Student: The target is a protein-tyrosine-phosphatase from Pseudonocardiaceae, with this sequence: MHLCFVSGTDTCRSPMAALVAGEYLSRAGLRDRVRVTSAGIGPTTPGAPADRRATEALAHRGYPVGHVATLLAPDHHAATVLLAMDQAQASALRRIVVCAPKVRLLREFDPAAPEPPEIPDPFYGCPAQFREVLTMIEATMPTLVTWVESRLGTELTI

The starting design is a minibinder of 66 residues: SRVLNMPPADYSEADFLELARLAYAQFLEDHGDHAPPENTFEDFAEQFRRSPAIRQGWHDELREQQ

Modelled complex:
């Protein structure tokens, strides 16, 4: 099973989402059965670290912090689900991938999310807005992990 | 700075632009060696105008730093 988190540069929202999801899946005993990646649909500088503000927000809450920005590649197209941060990114991603129905908004997994269920770009914000984004990501994790468990149960019955 | 010690509800256009300039200077410093290659003050100020959350976040952040 493969979860791919997608944003523009792969330095702010998608690294935070991937690192948080990896931690939640690890705590659920699922990490070795679920591949987690992040990727950028552009502009992406391959090899760039996560934005320092994203790294500081993650570290302060005890998450892993290592990240290397990756441009969206054919390997990511094969993901079980591609999790975009906002509708503009989801729309752009659907024009690129063959199987458009596997493109979803990450915040769809937060039952309390507003409509539309987007995670706003913190790039022009202050450090507090990175912490707000991290909170939004965390709120998606219980439902995302339950969805992953349900889907792994179906796959195991092959 | 004067704009950091007044409520944003009392801002003139000049006060708004002064806050945006202070925020932009700190935004560039926060990026350090990873300075955004395509960001201009006009792009920053437009996001700043359209998002009360971004505006309030910067006001509070900069006031805490003074």
């Amino acid at each position: 099973m493969h979860l791919c988190f997608v944003s523009g540069t792969d330095t702010c929202r998608s690294p935070m989402a991937a690192l948080v999801a990896g931690e939640y899946l690890s705590r659920a005993g699922l990490r070795d059965r679920v591949r987690v990646t992040s990727a950028g649909i552009g502009p992406t500088t391959p090899g760039a670290p996560a934005d320092r503000r994203a790294t500081e927000a993650l570290a302060h809450r005890g998450y892993p912090v290592g990240h290397v920005a990756t441009l969206l590649a054919p390997d990511h197209h094969a993901a079980t689900v591609l999790l975009a941060m906002d509708q503009a990114q989801a729309s752009a991603l659907r024009r690129i991938v063959v199987c458009a129905p596997k493109v979803r908004l990450l915040r769809e997994f937060d039952p309390a999310a507003p409509e539309p269920p987007e995670i706003p770009d913190p790039f022009y914000g202050c450090p507090a807005q990175f912490r707000e984004v991290l909170t939004m990501i965390e709120a998606t994790m219980p439902t995302l992990v339950t969805w992953v468990e349900s889907r792994l149960g179906t796959e195991l019955t092959i | 700075s004067r704009v950091l010690n007044m409520p944003p509800a009392d801002y003139s256009e000049a006060d708004f632009l002064e806050l945006a300039r202070l925020a932009y200077a700190q935004f560039l410093e926060d990026h350090g060696d990873h300075a955004p290659p395509e960001n201009t003050f006009e792009d920053f100020a437009e996001q700043f105008r359209r998002s009360p959350a971004i505006r309030q976040g910067w006001h509070d952040e900069l006031r805490e730093q003074q």

How does it sit on the target?

Tutor: All the structures here are computer models, and every effect on binding is predicted by scoring them, not measured. The binder's three helices gather around a target loop containing F123, Y124, G125 and C126. Target Y124 lies against binder F27, N39, F44, Q47 and I54, while binder W58 hydrogen-bonds to its backbone. Target F123 meets binder F27, H31 and P36. On one flank, helix 1 reaches target R52 and R53; on the other, helix 3 reaches target P127 and Q129. Each candidate is built from and compared with the best design so far, called the reference.

Student: The first candidate combines N39W and W58L. Binder N39, in a loop, hydrogen-bonds to target Y124, and W58, in helix 3, bonds to its backbone and covers G125 and C126. What happens?

Tutor: It ranks far lower, and both replacements are dropped. No reliable bound arrangement emerges, so there are no new contacts to interpret. Added bulk at 39 or the loss of the ring at 58 could be responsible, but the pair cannot tell us which.

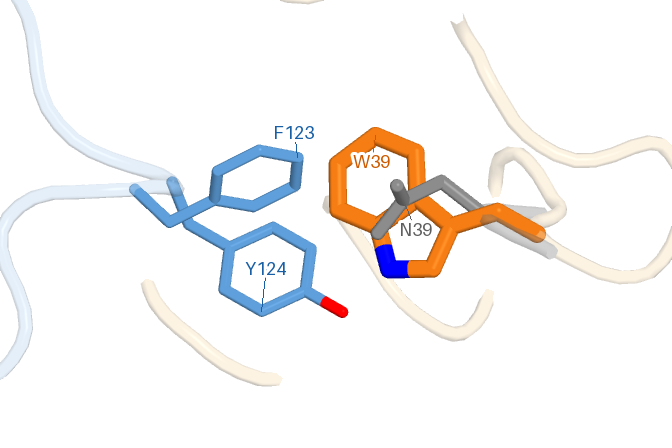
N39W is overlaid on the earlier design's pose near target F123 and Y124, with the old side chain gray, the new one orange and target residues blue. The close-ups each come from a single predicted structure, whose polar contacts are dashed; the text follows the consensus of the predictions, so the two can differ.

Student: What about F44Y with Q47F? Both original residues are in helix 2, resting against target Y124.

Tutor: The pair is expected to reduce affinity and is not kept. Again the binder's placement is uncertain. Two enlarged side chains may crowd the same tyrosine, though this candidate does not separate their effects.

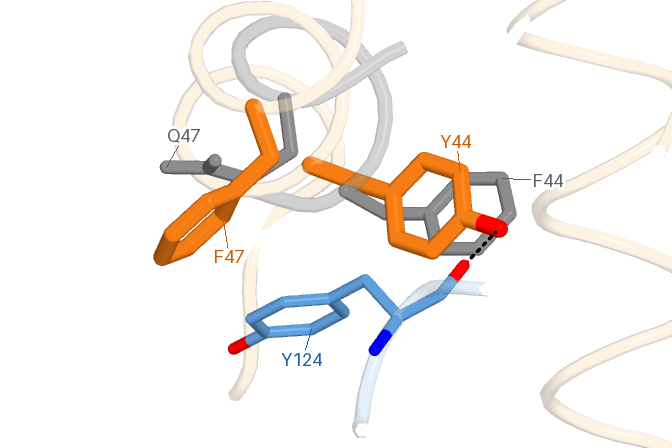
F44Y and Q47F are shown with target Y124.

Student: And Q47Y alone, changing that glutamine beside target Y124?

Tutor: It ranks about level, so the reference stands. Y47 still lies against Y124, suggesting that a ring can supply much the same contact as glutamine's long side chain.

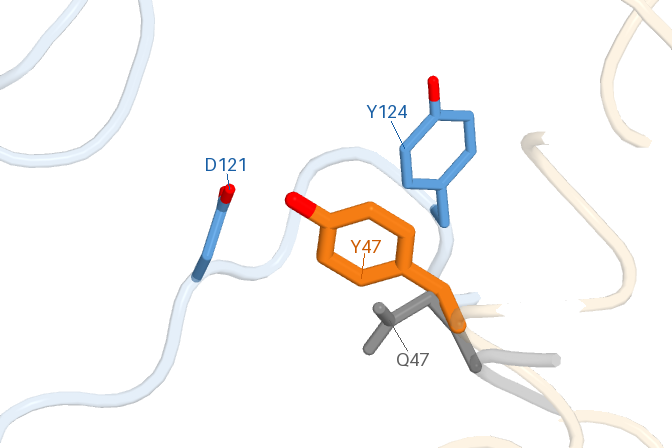
Q47Y is shown with target D121 and Y124.

Student: Binder I54, in helix 3, touches target Y124, G125 and Q129. How does I54T fare?

Tutor: Predicted affinity hardly moves, and isoleucine stays. Threonine gives up that packing and hydrogen-bonds to Q129, while binder A53 loses its backbone bond to the same residue. The new polar contact may roughly offset the losses.

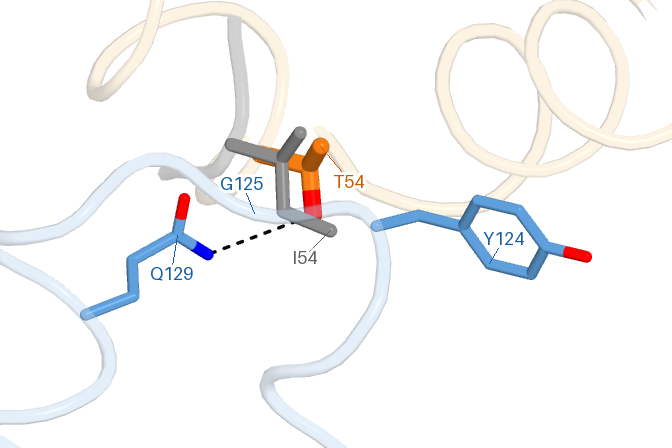
I54T appears beside target Y124, G125 and Q129.

Student: What if N39K replaces the loop asparagine that touches and hydrogen-bonds to target Y124?

Tutor: That is predicted to be harmless, but it is not adopted. Lysine retains both kinds of contact with Y124 and also leans on target F123. The extra contact brings no evident benefit.

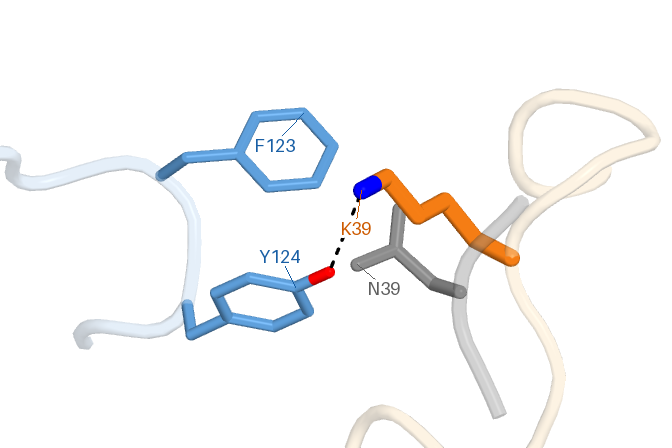
N39K is drawn with target F123 and Y124.

Student: D43R reverses a charge in helix 2, where the aspartate only grazes target Y124. Does it matter?

Tutor: The ranking is essentially unchanged, and D43 remains. Arginine makes equally little contact with Y124, so the position is probably too peripheral for its charge to count.

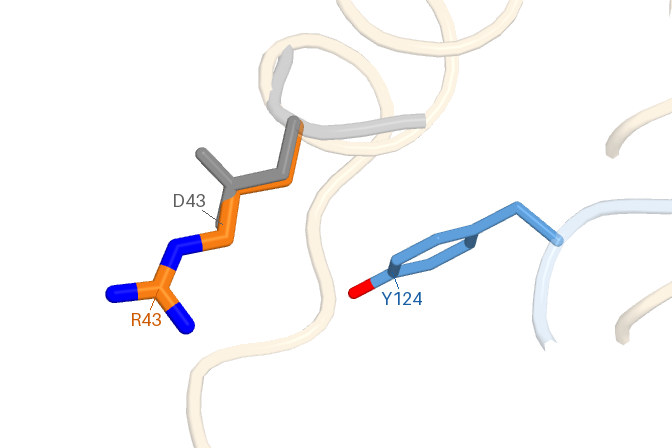
D43R is shown near target Y124.

Student: How about W58F? The tryptophan covers target G125 and C126 and bonds to the backbone of Y124.

Tutor: It is comparable by the score, so W58 stays. Phenylalanine still covers G125 and C126 but cannot form the hydrogen bond. Elsewhere, binder D43 settles against Y124 and binder E61 loses contact with C126. An aromatic face over this stretch may matter more than the bond.

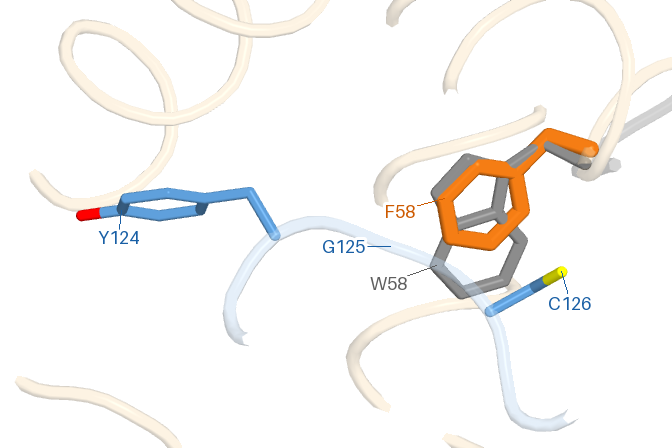
W58F appears with target Y124, G125 and C126.

Student: Binder E29, in helix 1, scarcely reaches target R52. What does E29Y do?

Tutor: It is expected to leave affinity about the same and is not carried forward. Y29 makes a backbone hydrogen bond to R52, but the ring finds no packing partner, which may explain why it adds so little.

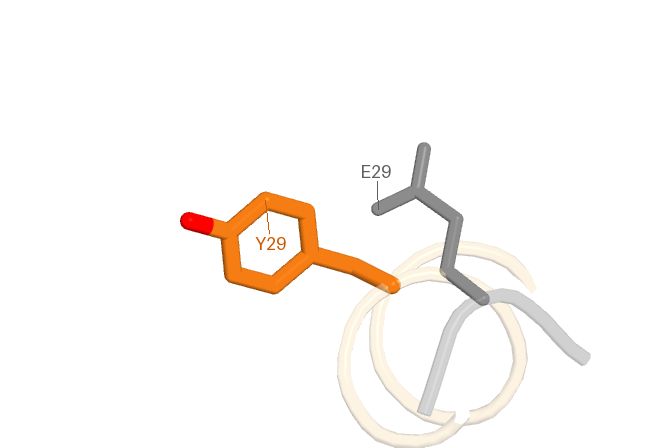
E29Y is shown with no target residue close enough to be drawn.

Student: And A53N, in helix 3, where alanine has a backbone hydrogen bond to target Q129?

Tutor: It ranks alongside the reference, which is still the starting design. The backbone bond persists with asparagine, so it seems to depend little on which of these side chains is present.

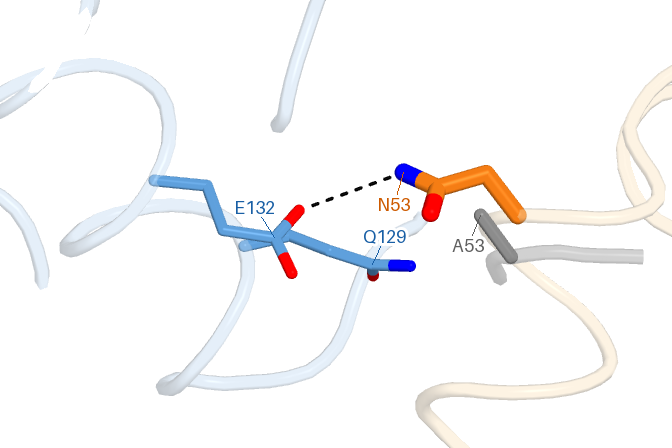
A53N is drawn with target Q129 and E132.

Student: N39V puts valine in place of the asparagine that lies against and bonds to target Y124. What is the result?

Tutor: Predicted affinity increases, and this candidate becomes the reference. Valine gives up the hydrogen bond and rests against target F123. A compact nonpolar side chain may suit this spot beside two aromatic rings. Lysine also reaches F123 without a gain, perhaps because it brings a charge and more flexibility.

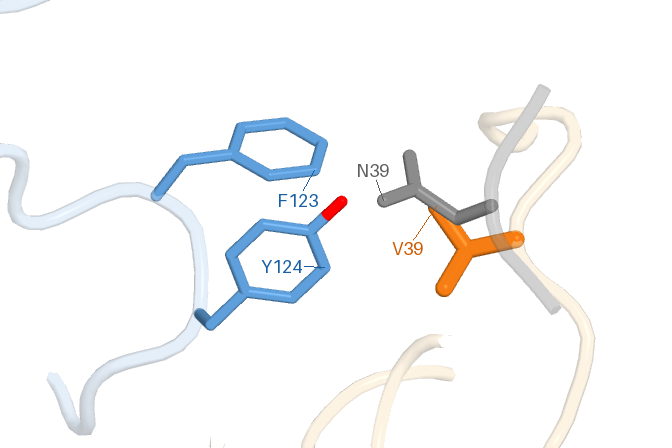
N39V is shown with target F123 and Y124.

Student: With V39 in place, what about E61I? The glutamate, in helix 3, contacts target C126 and P127.

Tutor: Predicted affinity decreases sharply, so E61 is retained. Isoleucine touches C126 but no longer P127. Its shorter, branched shape may be unable to span both, and losing a charge near the interface edge could add to the cost.

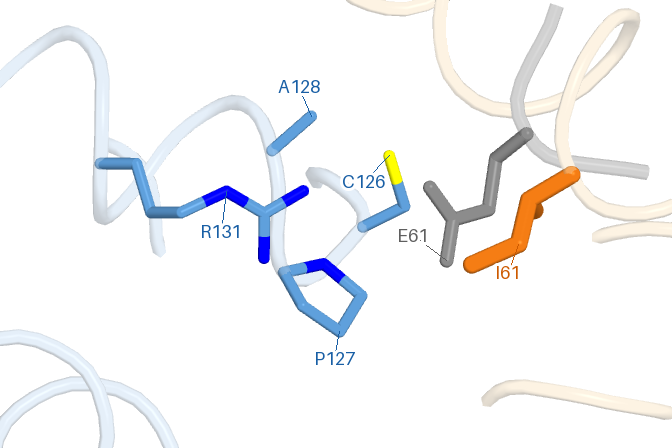
E61I appears with target C126, P127, A128 and R131.

Student: In the current reference, F27 in helix 1 lies against target F123. How does F27W compare?

Tutor: It is far superior by the score, and W27 joins V39 in the reference. Tryptophan contacts both F123 and Y124 and hydrogen-bonds to the backbone of F123. Binder D30 also gains contact with target R53, although V39 eases away from F123. The likely advantage is that tryptophan offers a broader ring together with an NH donor, which phenylalanine lacks.

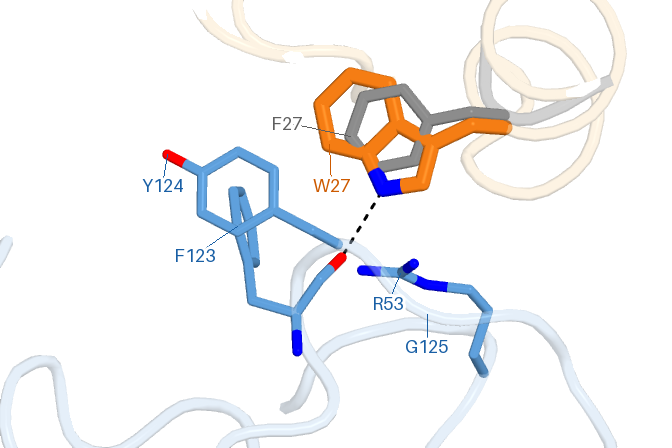
F27W is shown among target R53, F123, Y124 and G125.

Student: What does Q47V do to this reference, where the helix 2 glutamine still rests on target Y124?

Tutor: It is predicted to be very harmful, and Q47 stays. Valine still touches Y124, and binder V39 regains target F123, but binder D30 loses its packing against target R53 and P127. Since tyrosine is tolerated here in the starting design, the position may need reach. Valine is short, and its branching next to the backbone also tends to suit helices poorly.

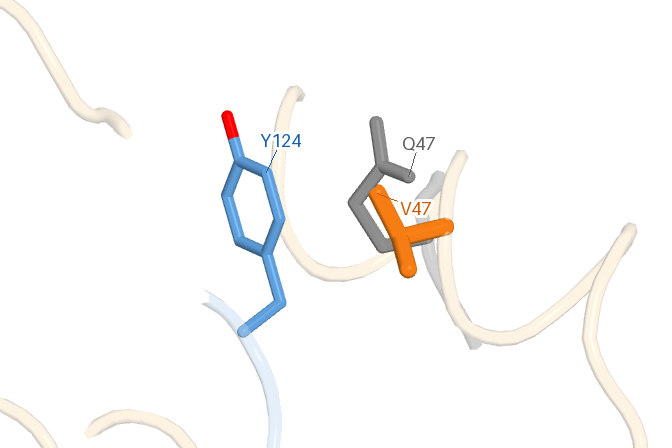
Q47V is drawn beside target Y124.

Student: Binder V39 now only brushes target F123 and Y124. What about V39I?

Tutor: It is predicted to be neutral, so valine remains. The slightly longer isoleucine packs against both rings. Either modest nonpolar residue seems to serve, and closer contact does not automatically mean a higher rank.

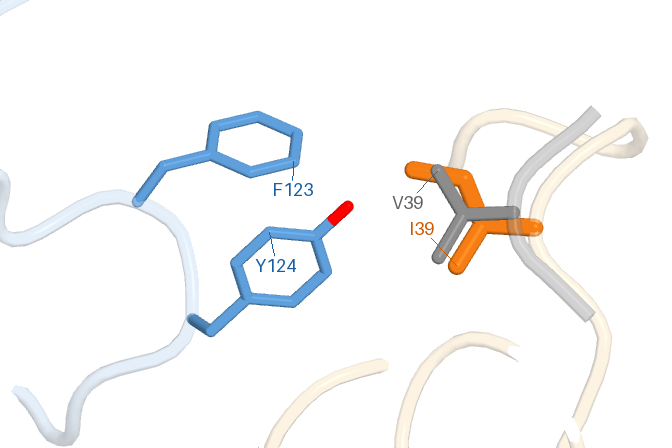
V39I appears with target F123 and Y124.

Student: How does F44Y do by itself, at the helix 2 phenylalanine that meets target Y124?

Tutor: It ranks lower and is set aside. Y44 keeps that contact, and binder V39 and D43 gain contacts with target F123 and Y124, respectively. However, binder W27 loses both its bond to the F123 backbone and its packing against Y124, and binder D30 loses target R53. Accommodating the hydroxyl may shift the interface enough to unsettle W27.

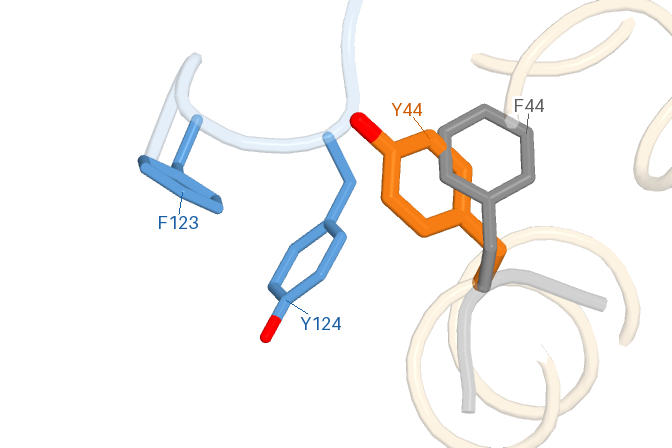
F44Y is shown with target F123 and Y124.

Student: And F44V, putting a smaller residue at that same contact with target Y124?

Tutor: It is expected to reduce affinity greatly, so F44 is kept. Valine still touches Y124, and the contacts alone do not explain the drop. Taken with F44Y, it suggests a space fitted to phenylalanine, which valine underfills and where a hydroxyl is unwelcome.

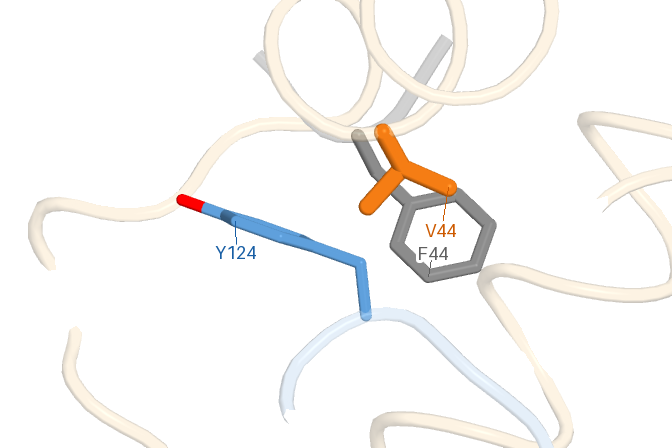
F44V is drawn next to target Y124.

Student: What about H31M with H34Q? Binder H31, in helix 1, hydrogen-bonds to target R53, while H34, in the following loop, has no consistent target contact.

Tutor: The pair is expected to enhance affinity and enters the reference. M31 lies against target R53 and F123 and makes a backbone hydrogen bond to R52. Q34 bonds to the backbones of target A50 and R52 and touches D51 and R52. Binder D33 also gains a salt bridge with R52, and binder P36 gains contact with F123. The whole segment seems to fit more closely around the arginines, but neither replacement can be credited alone.

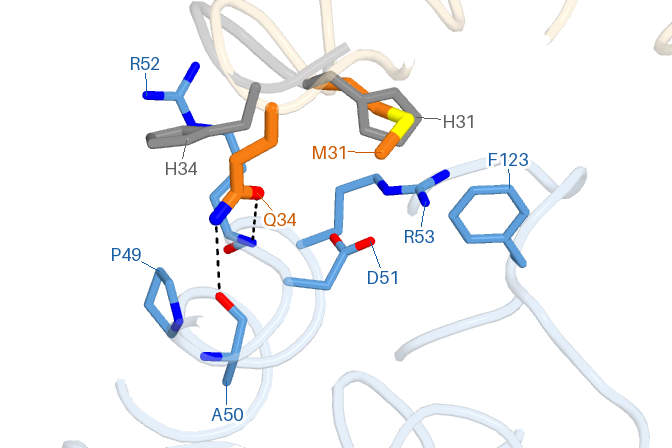
H31M and H34Q are shown with target P49, A50, D51, R52, R53 and F123.

Student: Which design is best overall?

Tutor: The one carrying F27W, H31M, H34Q and N39V. It ranks far higher than the start, and its interface is predicted with confidence. Its sequence is: SRVLNMPPADYSEADFLELARLAYAQWLEDMGDQAPPEVTFEDFAEQFRRSPAIRQGWHDELREQQ

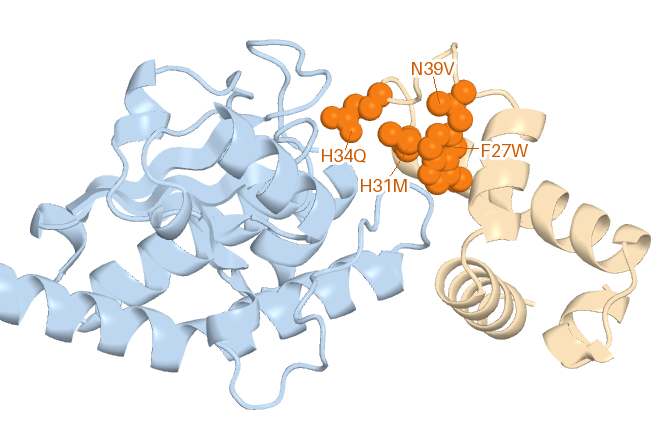
The whole final complex is shown with the target pale blue, the binder pale orange and the side chains that differ from the start as orange spheres.

Student: So what does this target want from a binder?

Tutor: The predictions favor a close fit around target F123 and Y124. On the binder, that means tryptophan at 27 for packing and a backbone hydrogen bond, phenylalanine at 44, a side chain with reach at 47, such as glutamine, and valine or isoleucine at 39. Along target G125 to P127, they favor an aromatic residue at binder position 58 and glutamate at 61. Near target A50 to R53, they favor binder M31 and Q34 together, with D33 pairing with target R52.

Binder positions 29, 43, 53 and 54 each tolerate the one replacement tried. The predictions argue against valine at 44 or 47, tyrosine at 44, isoleucine at 61, and the combination of tryptophan at 39 with leucine at 58.